# Editing a nanobody against a Flavobacteriaceae protein

The target is a transcription activator effector binding protein from Flavobacteriaceae.

Target sequence: MGNLVSVTPEIKELEPKILVGIKKEVSVLTMDNVTHWKNFVSRKDEIVNQIKGEYYSVQDYGKEYSFVNFNPAATFNKWAAIAVTNAEQVPNGMQVLELKGGLYAVFLYQGMAKDFSTAFQYIFTEWLPKTGYQLDQRPHFEFLDDRYLGAANPDSVEEIWIPIKNKKH

Starting nanobody, numbered sequentially along its chain: QVQLQESGGGLVQAGGSLRLSCAASGSISSKFNWTWYRQAPGKQREWVATMTSSGRPLYASSVEGRFTLSRDNAKNTVYLQMNSLKPEDTAVYYCNLQFYRVEYWGQGTQVTVSS

Here is the predicted structure of the unmutated complex.
């Protein structure tokens, strides 16, 4: 279970959200979160309607992406983004991501970034298979606010949001 | 880009004091958290103290009551006053600036506490 605050997530219904950010097509092999976030943060003040302190690290997988037949070269869209009240004014070179909402399993992670993979493994190999849920085809994300204190701080907190739906019979 | 320069390290006897400084170059303003980490030989990097962007100091339990953070906004500098030093405080001390997933690190300054 790694550094999860609780082994049992909160099951939440997400209200629709509008995000503005920088999208990049990446794979596990090509992902560079440090550079990606530096690029986004350097431009975040161009976003007029931002909801300050509500940051999203998003993994938007395509329909062809396979968690069962894992391929580290398979690509997905990674976002560094912030919530906005509306998307009427979007800076050049940024994009809009609409989170339609719906049912999520929400875990709190408290720990250093280097230990995150153990929590991720628990969620997908221990928790999810024992539930009546399955993954839904919607973006996965981590929610970041002022509880996030850096990758090397063991007291850093971030929320892990996993899109779920009831298993089909 | 942002560069950090630590200073104030050195050799001191147990029970003594040192003041570390971390000066930042560039336009980083009040939005960043200022953090001190330390790393002793053969050990993992350890969080020591954070001055949050709102100005609230947070301390690891191992240093609380002995170490004090302060900030000079005009000099773009954070200080770590280290009192009642123990041999266990011997480490390289690193300054870190952090805004969500964006972080900058200094080169570190050696603190050695002799018994």
């Amino acid at each position: 279970m790694g550094n999860l605050v609780s082994v049992t997530p909160e099951i939440k219904e997400l209200e629709p959200k509008i995000l503005v950010g920088i999208k990049k097509e990446v794979s596990v092999l090509t992902m560079d979160n440090v550079t990606h976030w530096k690029n986004f943060v350097s431009r975040k003040d161009e976003i007029v309607n931002q909801i300050k302190g509500e940051y999203y690290s998003v993994q938007d997988y395509g329909k062809e992406y396979s968690f069962v037949n894992f391929n580290p070269a398979a690509t997905f869209n990674k976002w560094a983004a912030i919530a906005v009240t509306n998307a009427e004014q979007v800076p050049n070179g940024m994009q809009v991501l609409e989170l339609k909402g719906g049912l999520y399993a929400v875990f709190l992670y408290q720990g250093m970034a280097k230990d995150f993979s153990t929590a991720f493994q628990y969620i997908f190999t221990e928790w999810l298979p024992k539930t009546g849920y399955q993954l839904d085809q919607r973006p996965h994300f981590e929610f970041l606010d002022d509880r996030y204190l850096g990758a090397a701080n063991p007291d850093s907190v971030e929320e892990i949001w996993i899109p779920i739906k009831n298993k089909k019979h | 880009q942002v560069q950090l320069q630590e200073s104030g390290g050195g050799l001191v006897q147990a029970g003594g004091s040192l003041r570390l400084s971390c000066a930042a170059s560039g336009s980083i303003s009040s939005k960043f958290n200022w953090t001190w980490y330390r790393q002793a030989p053969g050990k993992q990097r350890e969080w020591v103290a954070t001055m949050t962007s709102s100005g609230r100091p947070l301390y690891a339990s191992s240093v609380e009551g002995r170490f004090t953070l302060s900030r000079d906004n005009a000099k773009n500098t954070v200080y770590l006053q280290m009192n009642s030093l123990k041999p266990e405080d011997t480490a390289v001390y690193y300054c870190n600036l952090q805004f969500y997933r964006v972080e900058y690190w200094g080169q570190g300054t050696q603190v050695t506490v002799s018994s």

All structures and binding changes here are computed predictions, not laboratory measurements.

## N33Y, Y100P and R101L

Problem: In the binder's CDR3 loop, Arg101 forms salt bridges with target Glu142 and Glu158, hydrogen-bonds to Ser57 and rests against Trp37, Leu144 and Tyr148. Binder Tyr100 touches target Tyr55, Leu144 and Asp145, while CDR1 Asn33 grazes target Tyr148 and Leu149. After these edits, how well does the nanobody bind?

Solution: Probably far less well. The candidate has no reliable pose. Leucine cannot form salt bridges, and proline may distort the loop.

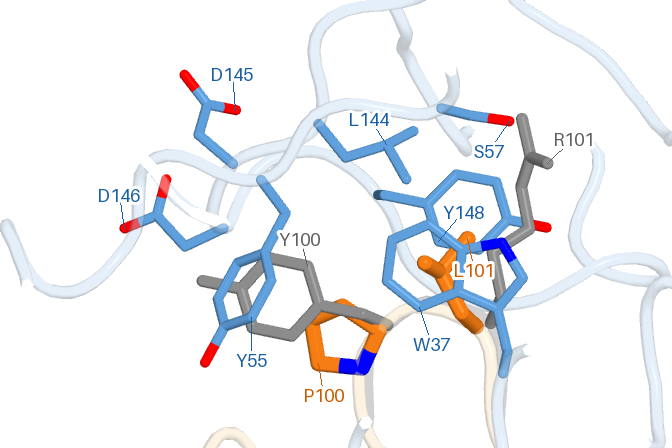
R101L and Y100P are overlaid on the earlier pose near target Trp37 and Tyr55, with old side chains gray, new ones orange and target residues blue. Throughout, dashed lines are the polar contacts of just the one model drawn; the text follows the consensus of the predictions, so the two can differ.

## N33H, Q98Y and R101F

Problem: Binder Asn33 and Arg101 now change alongside CDR3 Gln98, which hydrogen-bonds to the backbone of target Tyr148 and touches Leu149 and Gly150. Is this change neutral for binding?

Solution: No, it is predicted to be very detrimental. The placement is uncertain, but phenylalanine plausibly fails to satisfy the target's glutamates.

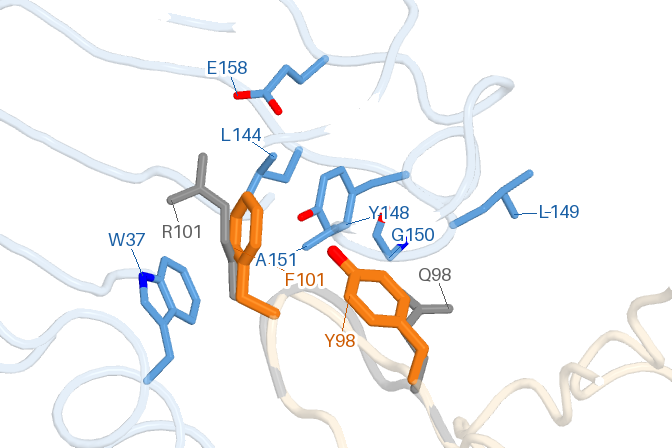
R101F and Q98Y are overlaid on the earlier pose near target Tyr148 and Glu158.

## R101N and E103T

Problem: Besides the salt-bridging Arg101, this candidate replaces CDR3 Glu103, which touches target Gly150 and hydrogen-bonds to the Ala151 backbone. Does the pair raise, lower or preserve binding?

Solution: It sharply lowers predicted binding, and no dependable pose emerges. Both replacements are shorter and uncharged, so they may miss the old partners.

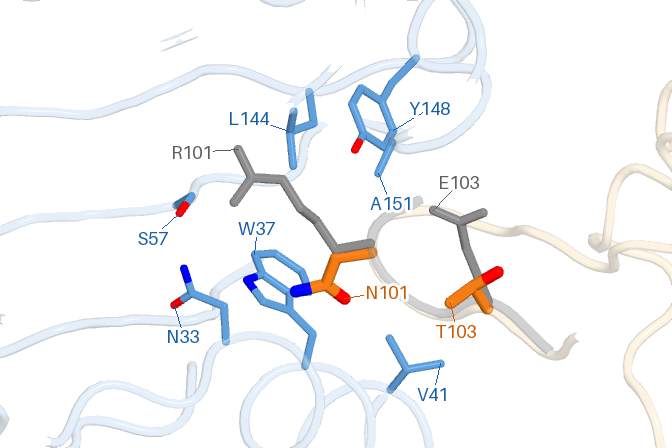
R101N and E103T are overlaid on the earlier pose near target Trp37 and Ala151.

## Q98K, Y100R and Y104F

Problem: In CDR3, Gln98 holds the target's Tyr148 backbone, Tyr100 lies against target Tyr55 and Leu144, and Tyr104 skims target Lys38. How well does the edited nanobody bind?

Solution: Probably much less well. Even with Arg101 intact, it cannot be placed reliably. Extra positive charges may be poorly tolerated where neutral side chains packed.

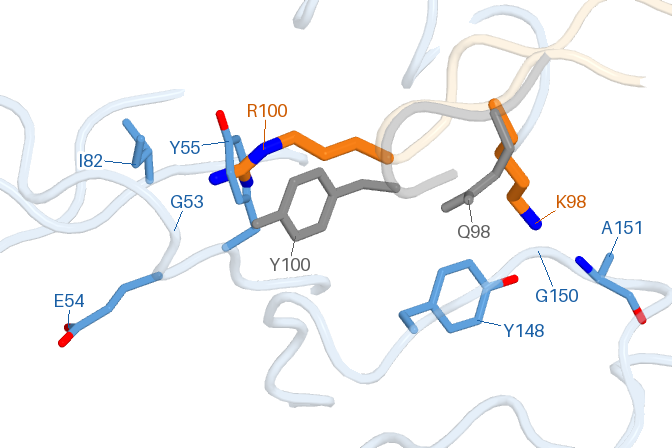
Y100R and Q98K are overlaid on the earlier pose near target Tyr55 and Tyr148.

## L58Y and Q98Y

Problem: CDR2 Leu58 has no lasting target contact, whereas Gln98 hydrogen-bonds to the target's Tyr148 backbone. Is changing both to tyrosine neutral?

Solution: No, predicted binding suffers greatly. Binder Tyr98 still touches target Leu149 and Gly150 but loses the hydrogen bond, and Tyr58 gains no steady partner. The missing bond is the likeliest cause, despite added packing elsewhere against target Ala151 and Asn153.

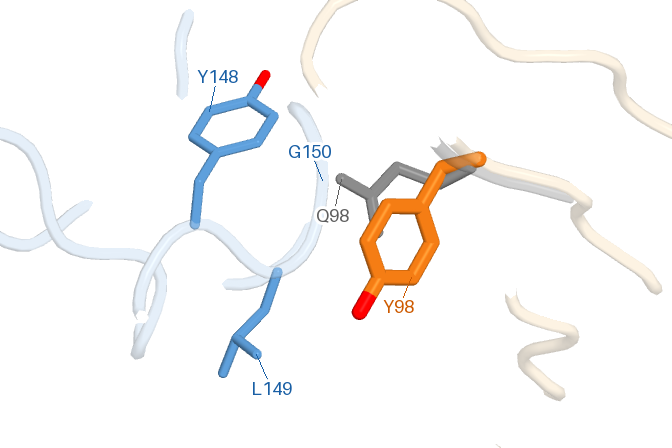
Q98Y is shown beside target Tyr148, Leu149 and Gly150.

## Q98R and R101G

Problem: Binder Gln98 lies along target residues 148–150, and Arg101 pairs with target Glu142 and Glu158. Does moving the arginine to position 98 and leaving glycine raise, lower or preserve binding?

Solution: It greatly lowers expected binding, with no trustworthy pose. A positive charge elsewhere in the loop apparently cannot stand in for Arg101.

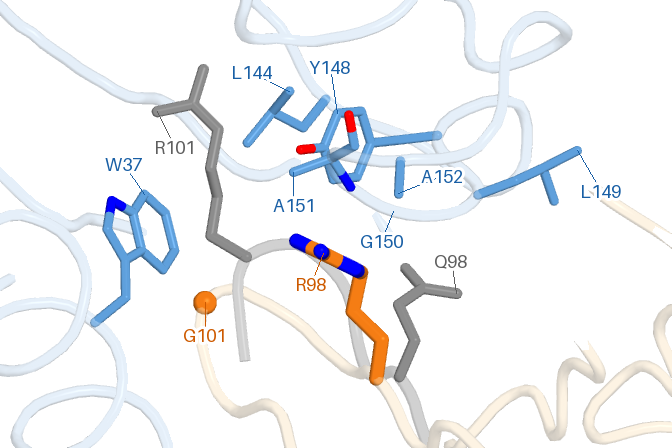
R101G and Q98R are overlaid on the earlier pose near target Trp37 and Tyr148.

## R101W and Y104M

Problem: Binder Arg101 combines its salt bridges with packing against target Trp37 and Tyr148, while Tyr104 only brushes target Lys38. After these edits, how well does the candidate bind?

Solution: Probably far less well, and its placement is unresolved. Tryptophan offers ample packing surface, but its bulk and lack of charge may not suit this site.

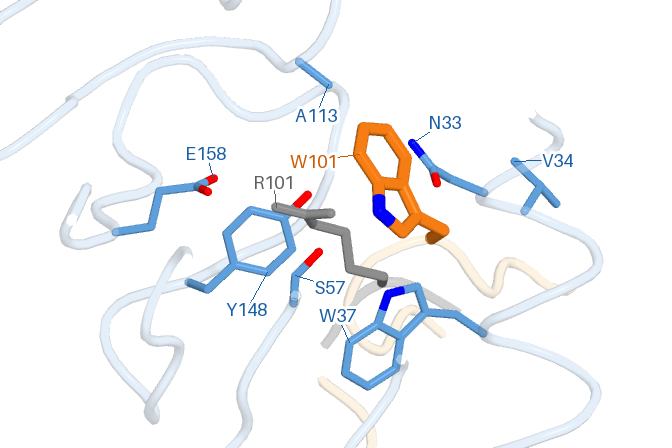
R101W is shown with target Trp37, Ser57, Tyr148 and Glu158.

## Y100H and R101H

Problem: Binder Tyr100 contacts target Tyr55 and Leu144, and Arg101 reaches the target's glutamates. Is histidine at both positions neutral for binding?

Solution: No, it is computed to be highly detrimental, leaving no convincing pose. Histidine is shorter than arginine and mostly uncharged at neutral pH, so it probably cannot maintain the salt bridges.

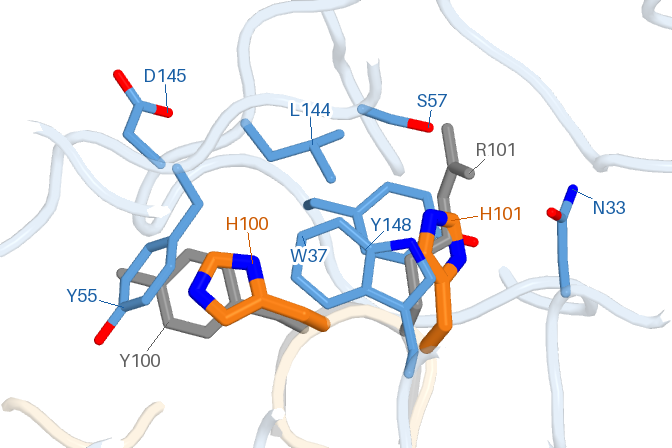
R101H and Y100H are shown with target Trp37, Tyr55 and Leu144.

## S53R, F99Y and Y100L

Problem: CDR2 Ser53 has no steady partner. CDR3 Phe99 sits against target Val41, Lys44 and Tyr55, and Tyr100 against target Tyr55, Leu144 and Asp145. Do these edits raise, lower or preserve binding?

Solution: They raise predicted binding, and this candidate becomes the working design. Binder Arg53 forms a salt bridge with target Asp146. Tyr99 still touches target Val41 and Lys44 and now hydrogen-bonds to Tyr55, while Leu100 meets target Trp37 and Tyr55. Adding polar contacts while keeping hydrophobic packing probably helps, though no single edit can be credited.

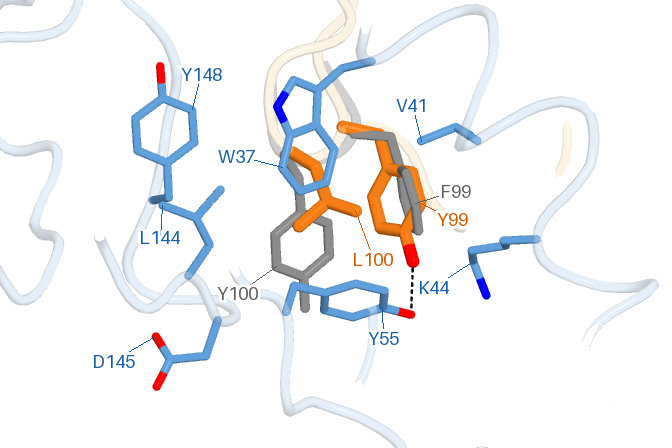
Y100L and F99Y are shown with target Trp37, Val41, Lys44 and Tyr55.

## T50Y, Q98L and E103M

Problem: CDR2 Thr50 grazes target Asn153. Binder Gln98 and Glu103 hydrogen-bond to the target backbone at Tyr148 and Ala151, respectively. With these three replaced, how well does the nanobody bind?

Solution: Probably far less well than the working design. No reliable pose is found. Leucine and methionine side chains cannot reproduce those bonds, which may release the target loop.

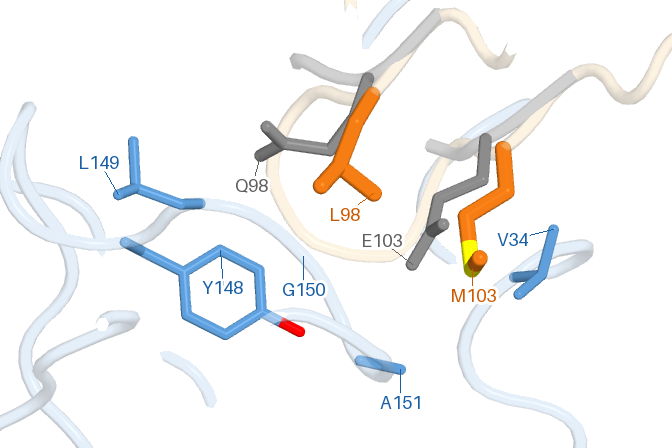
Q98L and E103M are overlaid on the earlier pose near target Tyr148 and Ala151.

## N33G, Y99S and Y104Q

Problem: Binder Asn33 skims target Tyr148 and Leu149, Tyr99 engages target Val41, Lys44 and Tyr55, and Tyr104 now leans on target Lys38. Is shrinking all three neutral?

Solution: No, the predicted loss is large, and the pose is uncertain. Removing both aromatic rings probably costs packing against the target's helical surface.

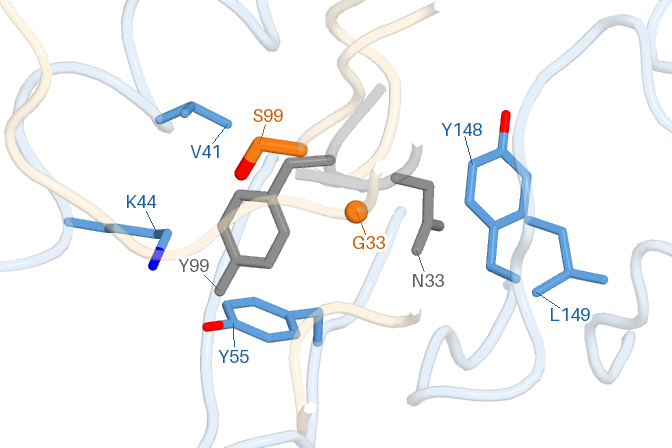
Y99S and N33G are shown with target Val41, Tyr55 and Tyr148.

## L58V, Y99L and L100G

Problem: Binder Leu58 lacks a steady partner, Tyr99 hydrogen-bonds to target Tyr55, and Leu100 touches target Trp37 and Tyr55. Do the edits raise, lower or preserve binding?

Solution: They lower modelled binding substantially. Binder Leu99 keeps the packing without the hydrogen bond, Gly100 hardly reaches the target, and Gln98 loses its backbone bond. These losses seem to outweigh new links from binder Asn33 to target Tyr148 and binder Arg56 to target Asp146.

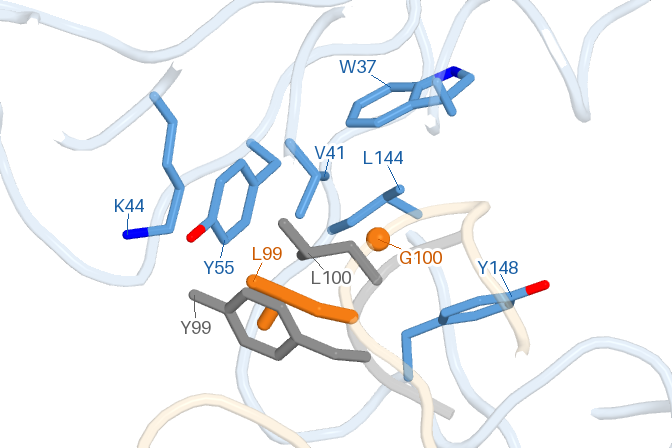
Y99L and L100G are shown with target Trp37, Val41 and Tyr55.

## W34T and Q98N

Problem: CDR1 Trp34 makes no lasting target contact. Binder Gln98 hydrogen-bonds to the target's Tyr148 backbone and touches Leu149 and Gly150. After both edits, how well does the candidate bind?

Solution: Probably better, and it becomes the working design. Binder Asn98 keeps the packing and bonds to the backbone of target Gly150, while binder Asn33 takes over the bond to Tyr148. The shorter amide may fit this loop more comfortably, although W34T could contribute indirectly.

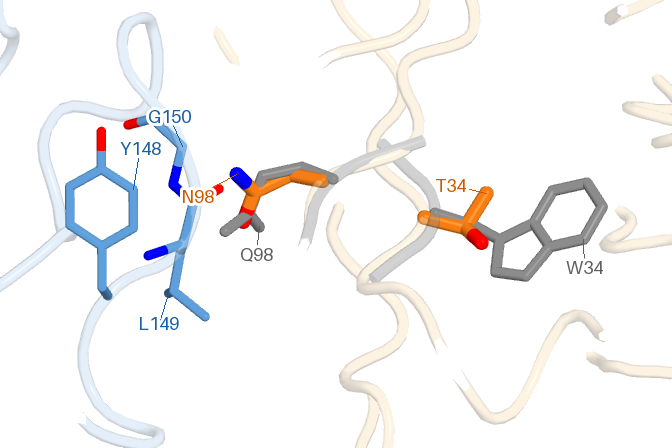
Q98N and W34T are shown with target Tyr148, Leu149 and Gly150.

## N98Y, Y99R and Y104R

Problem: Binder Asn98 bonds to target Gly150, Tyr99 contacts target Val41, Lys44 and Tyr55, and Tyr104 rests on target Lys38. Is replacing them neutral for binding?

Solution: No, it is predicted to be severely detrimental, with no dependable pose. Tyr98 lacks the amide, and the new arginines may be repelled by the target's lysines.

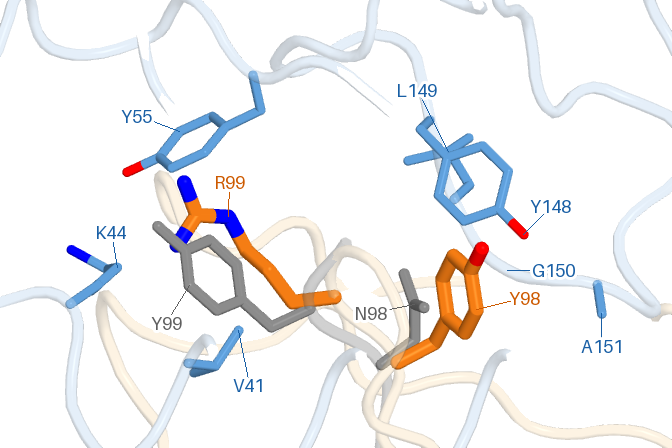
N98Y and Y99R are overlaid on the earlier pose near target Lys44 and Gly150.

## N98G, Y99R and E103Q

Problem: Binder Asn98, Tyr99 and Glu103 hydrogen-bond to target Gly150, Tyr55 and Ala151, respectively. Do these edits raise, lower or preserve binding?

Solution: They sharply lower predicted binding, and the placement is unclear. Glycine has no side chain to hold the target loop, and binder Arg99 may again sit unfavorably near target Lys44.

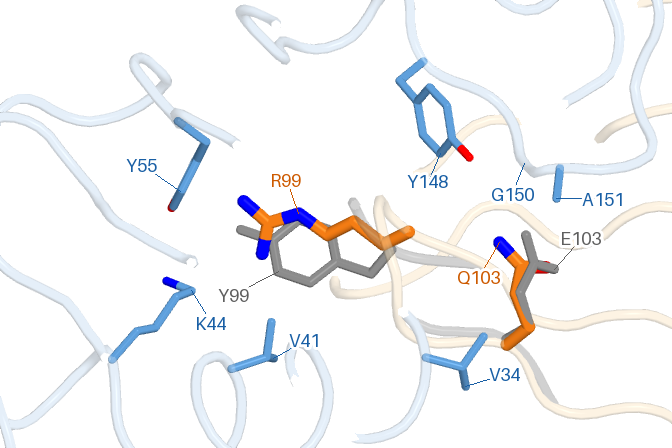
Y99R and E103Q are overlaid on the earlier pose near target Lys44 and Ala151.

## N33T, Y99D and L100Y

Problem: Binder Asn33 bonds to the target's Tyr148 backbone, Tyr99 bonds to target Tyr55, and Leu100 nestles against target Trp37, Tyr55 and Leu144. How well does this candidate bind?

Solution: Probably far less well. Binder Asp99 gains a salt bridge with target Lys44, but both of those hydrogen bonds disappear, and Tyr100 misses target Trp37. Binder Arg53 also loses its salt bridge, and Asn98 its backbone bond. The new charge pair apparently cannot repay these losses, even with fresh CDR2 hydrogen bonds to target Asp146.

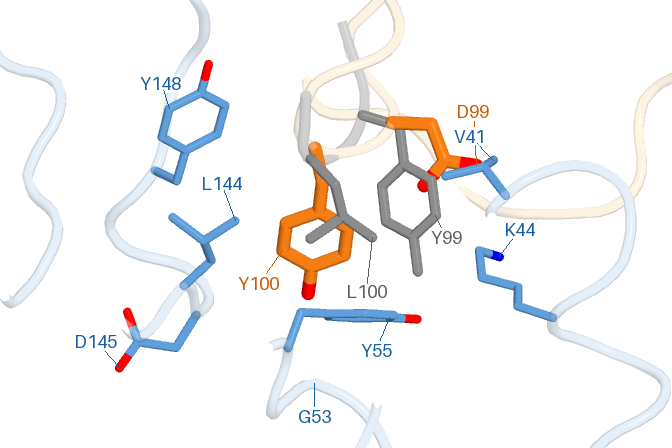
L100Y and Y99D are shown with target Lys44, Tyr55 and Leu144.

## Y99V and L100E

Problem: Binder Tyr99 meets target Val41, Lys44 and Tyr55, and Leu100 covers target Trp37, Tyr55 and Leu144. Is this pair of edits neutral?

Solution: No, expected binding falls steeply. Binder Val99 touches target Trp37, Val41 and Tyr55 without a hydrogen bond, while Glu100 bonds to target Asn33 and Ser57. The pose shifts, and framework Tyr37 loses its hold on target Ala152 and Asn153. A charge in this hydrophobic patch, together with the lost ring, may force the rearrangement.

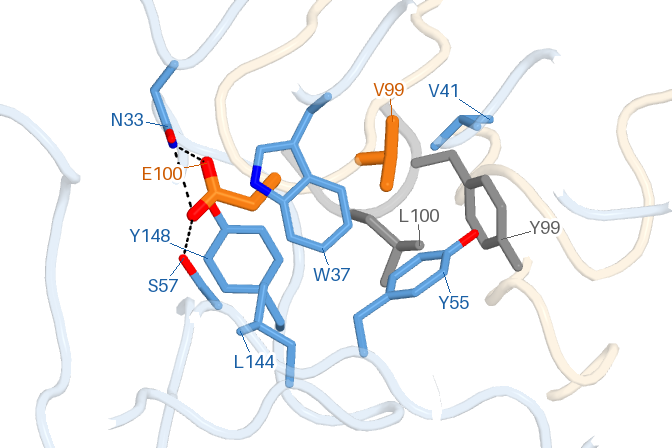
L100E and Y99V are shown with target Asn33, Trp37, Tyr55 and Ser57.

## The final design and what the target wants

The best design carries W34T, S53R, Q98N, F99Y and Y100L. It has a confidently modelled interface and is predicted to bind far better than the starting nanobody.

Final sequence: QVQLQESGGGLVQAGGSLRLSCAASGSISSKFNTTWYRQAPGKQREWVATMTRSGRPLYASSVEGRFTLSRDNAKNTVYLQMNSLKPEDTAVYYCNLNYLRVEYWGQGTQVTVSS

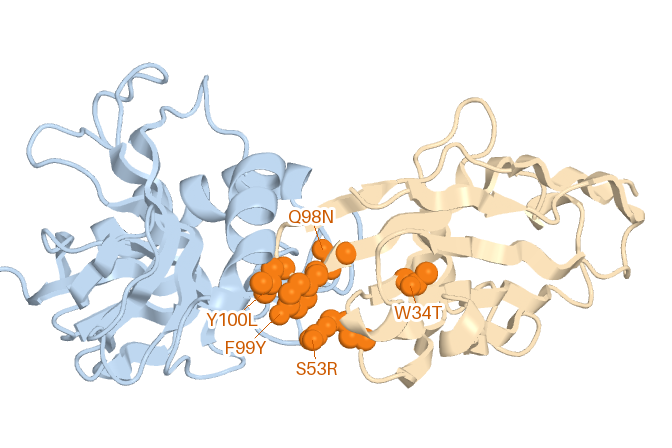
The final complex shows the target in pale blue and the binder in pale orange, with side chains that differ from the start as orange spheres.

The predictions favor an interface built around CDR3. Arginine at binder position 101 suits target Glu142 and Glu158 while packing against Trp37, Leu144 and Tyr148. Every candidate that replaces it fares far worse, although each also carries other edits. Position 98 favors an amide that can bond to the target's loop backbone. Position 99 favors an aromatic ring, with tyrosine adding a bond to target Tyr55, and position 100 favors a hydrophobic side chain such as leucine.

Around this core, the favored design pairs Arg53 with target Asp146 and uses Asn33 and Glu103 to bond to the target backbone. Binder Val102 and Tyr104 cover the helix around target Lys38, while framework Tyr37, Trp47 and Trp105 lie against target residues 152–155.

The predictions argue against removing Arg101, placing charges at positions 98–100, stripping away the side-chain bulk at 99 and 100, or trading hydrogen bonds to the target backbone for hydrophobic surface.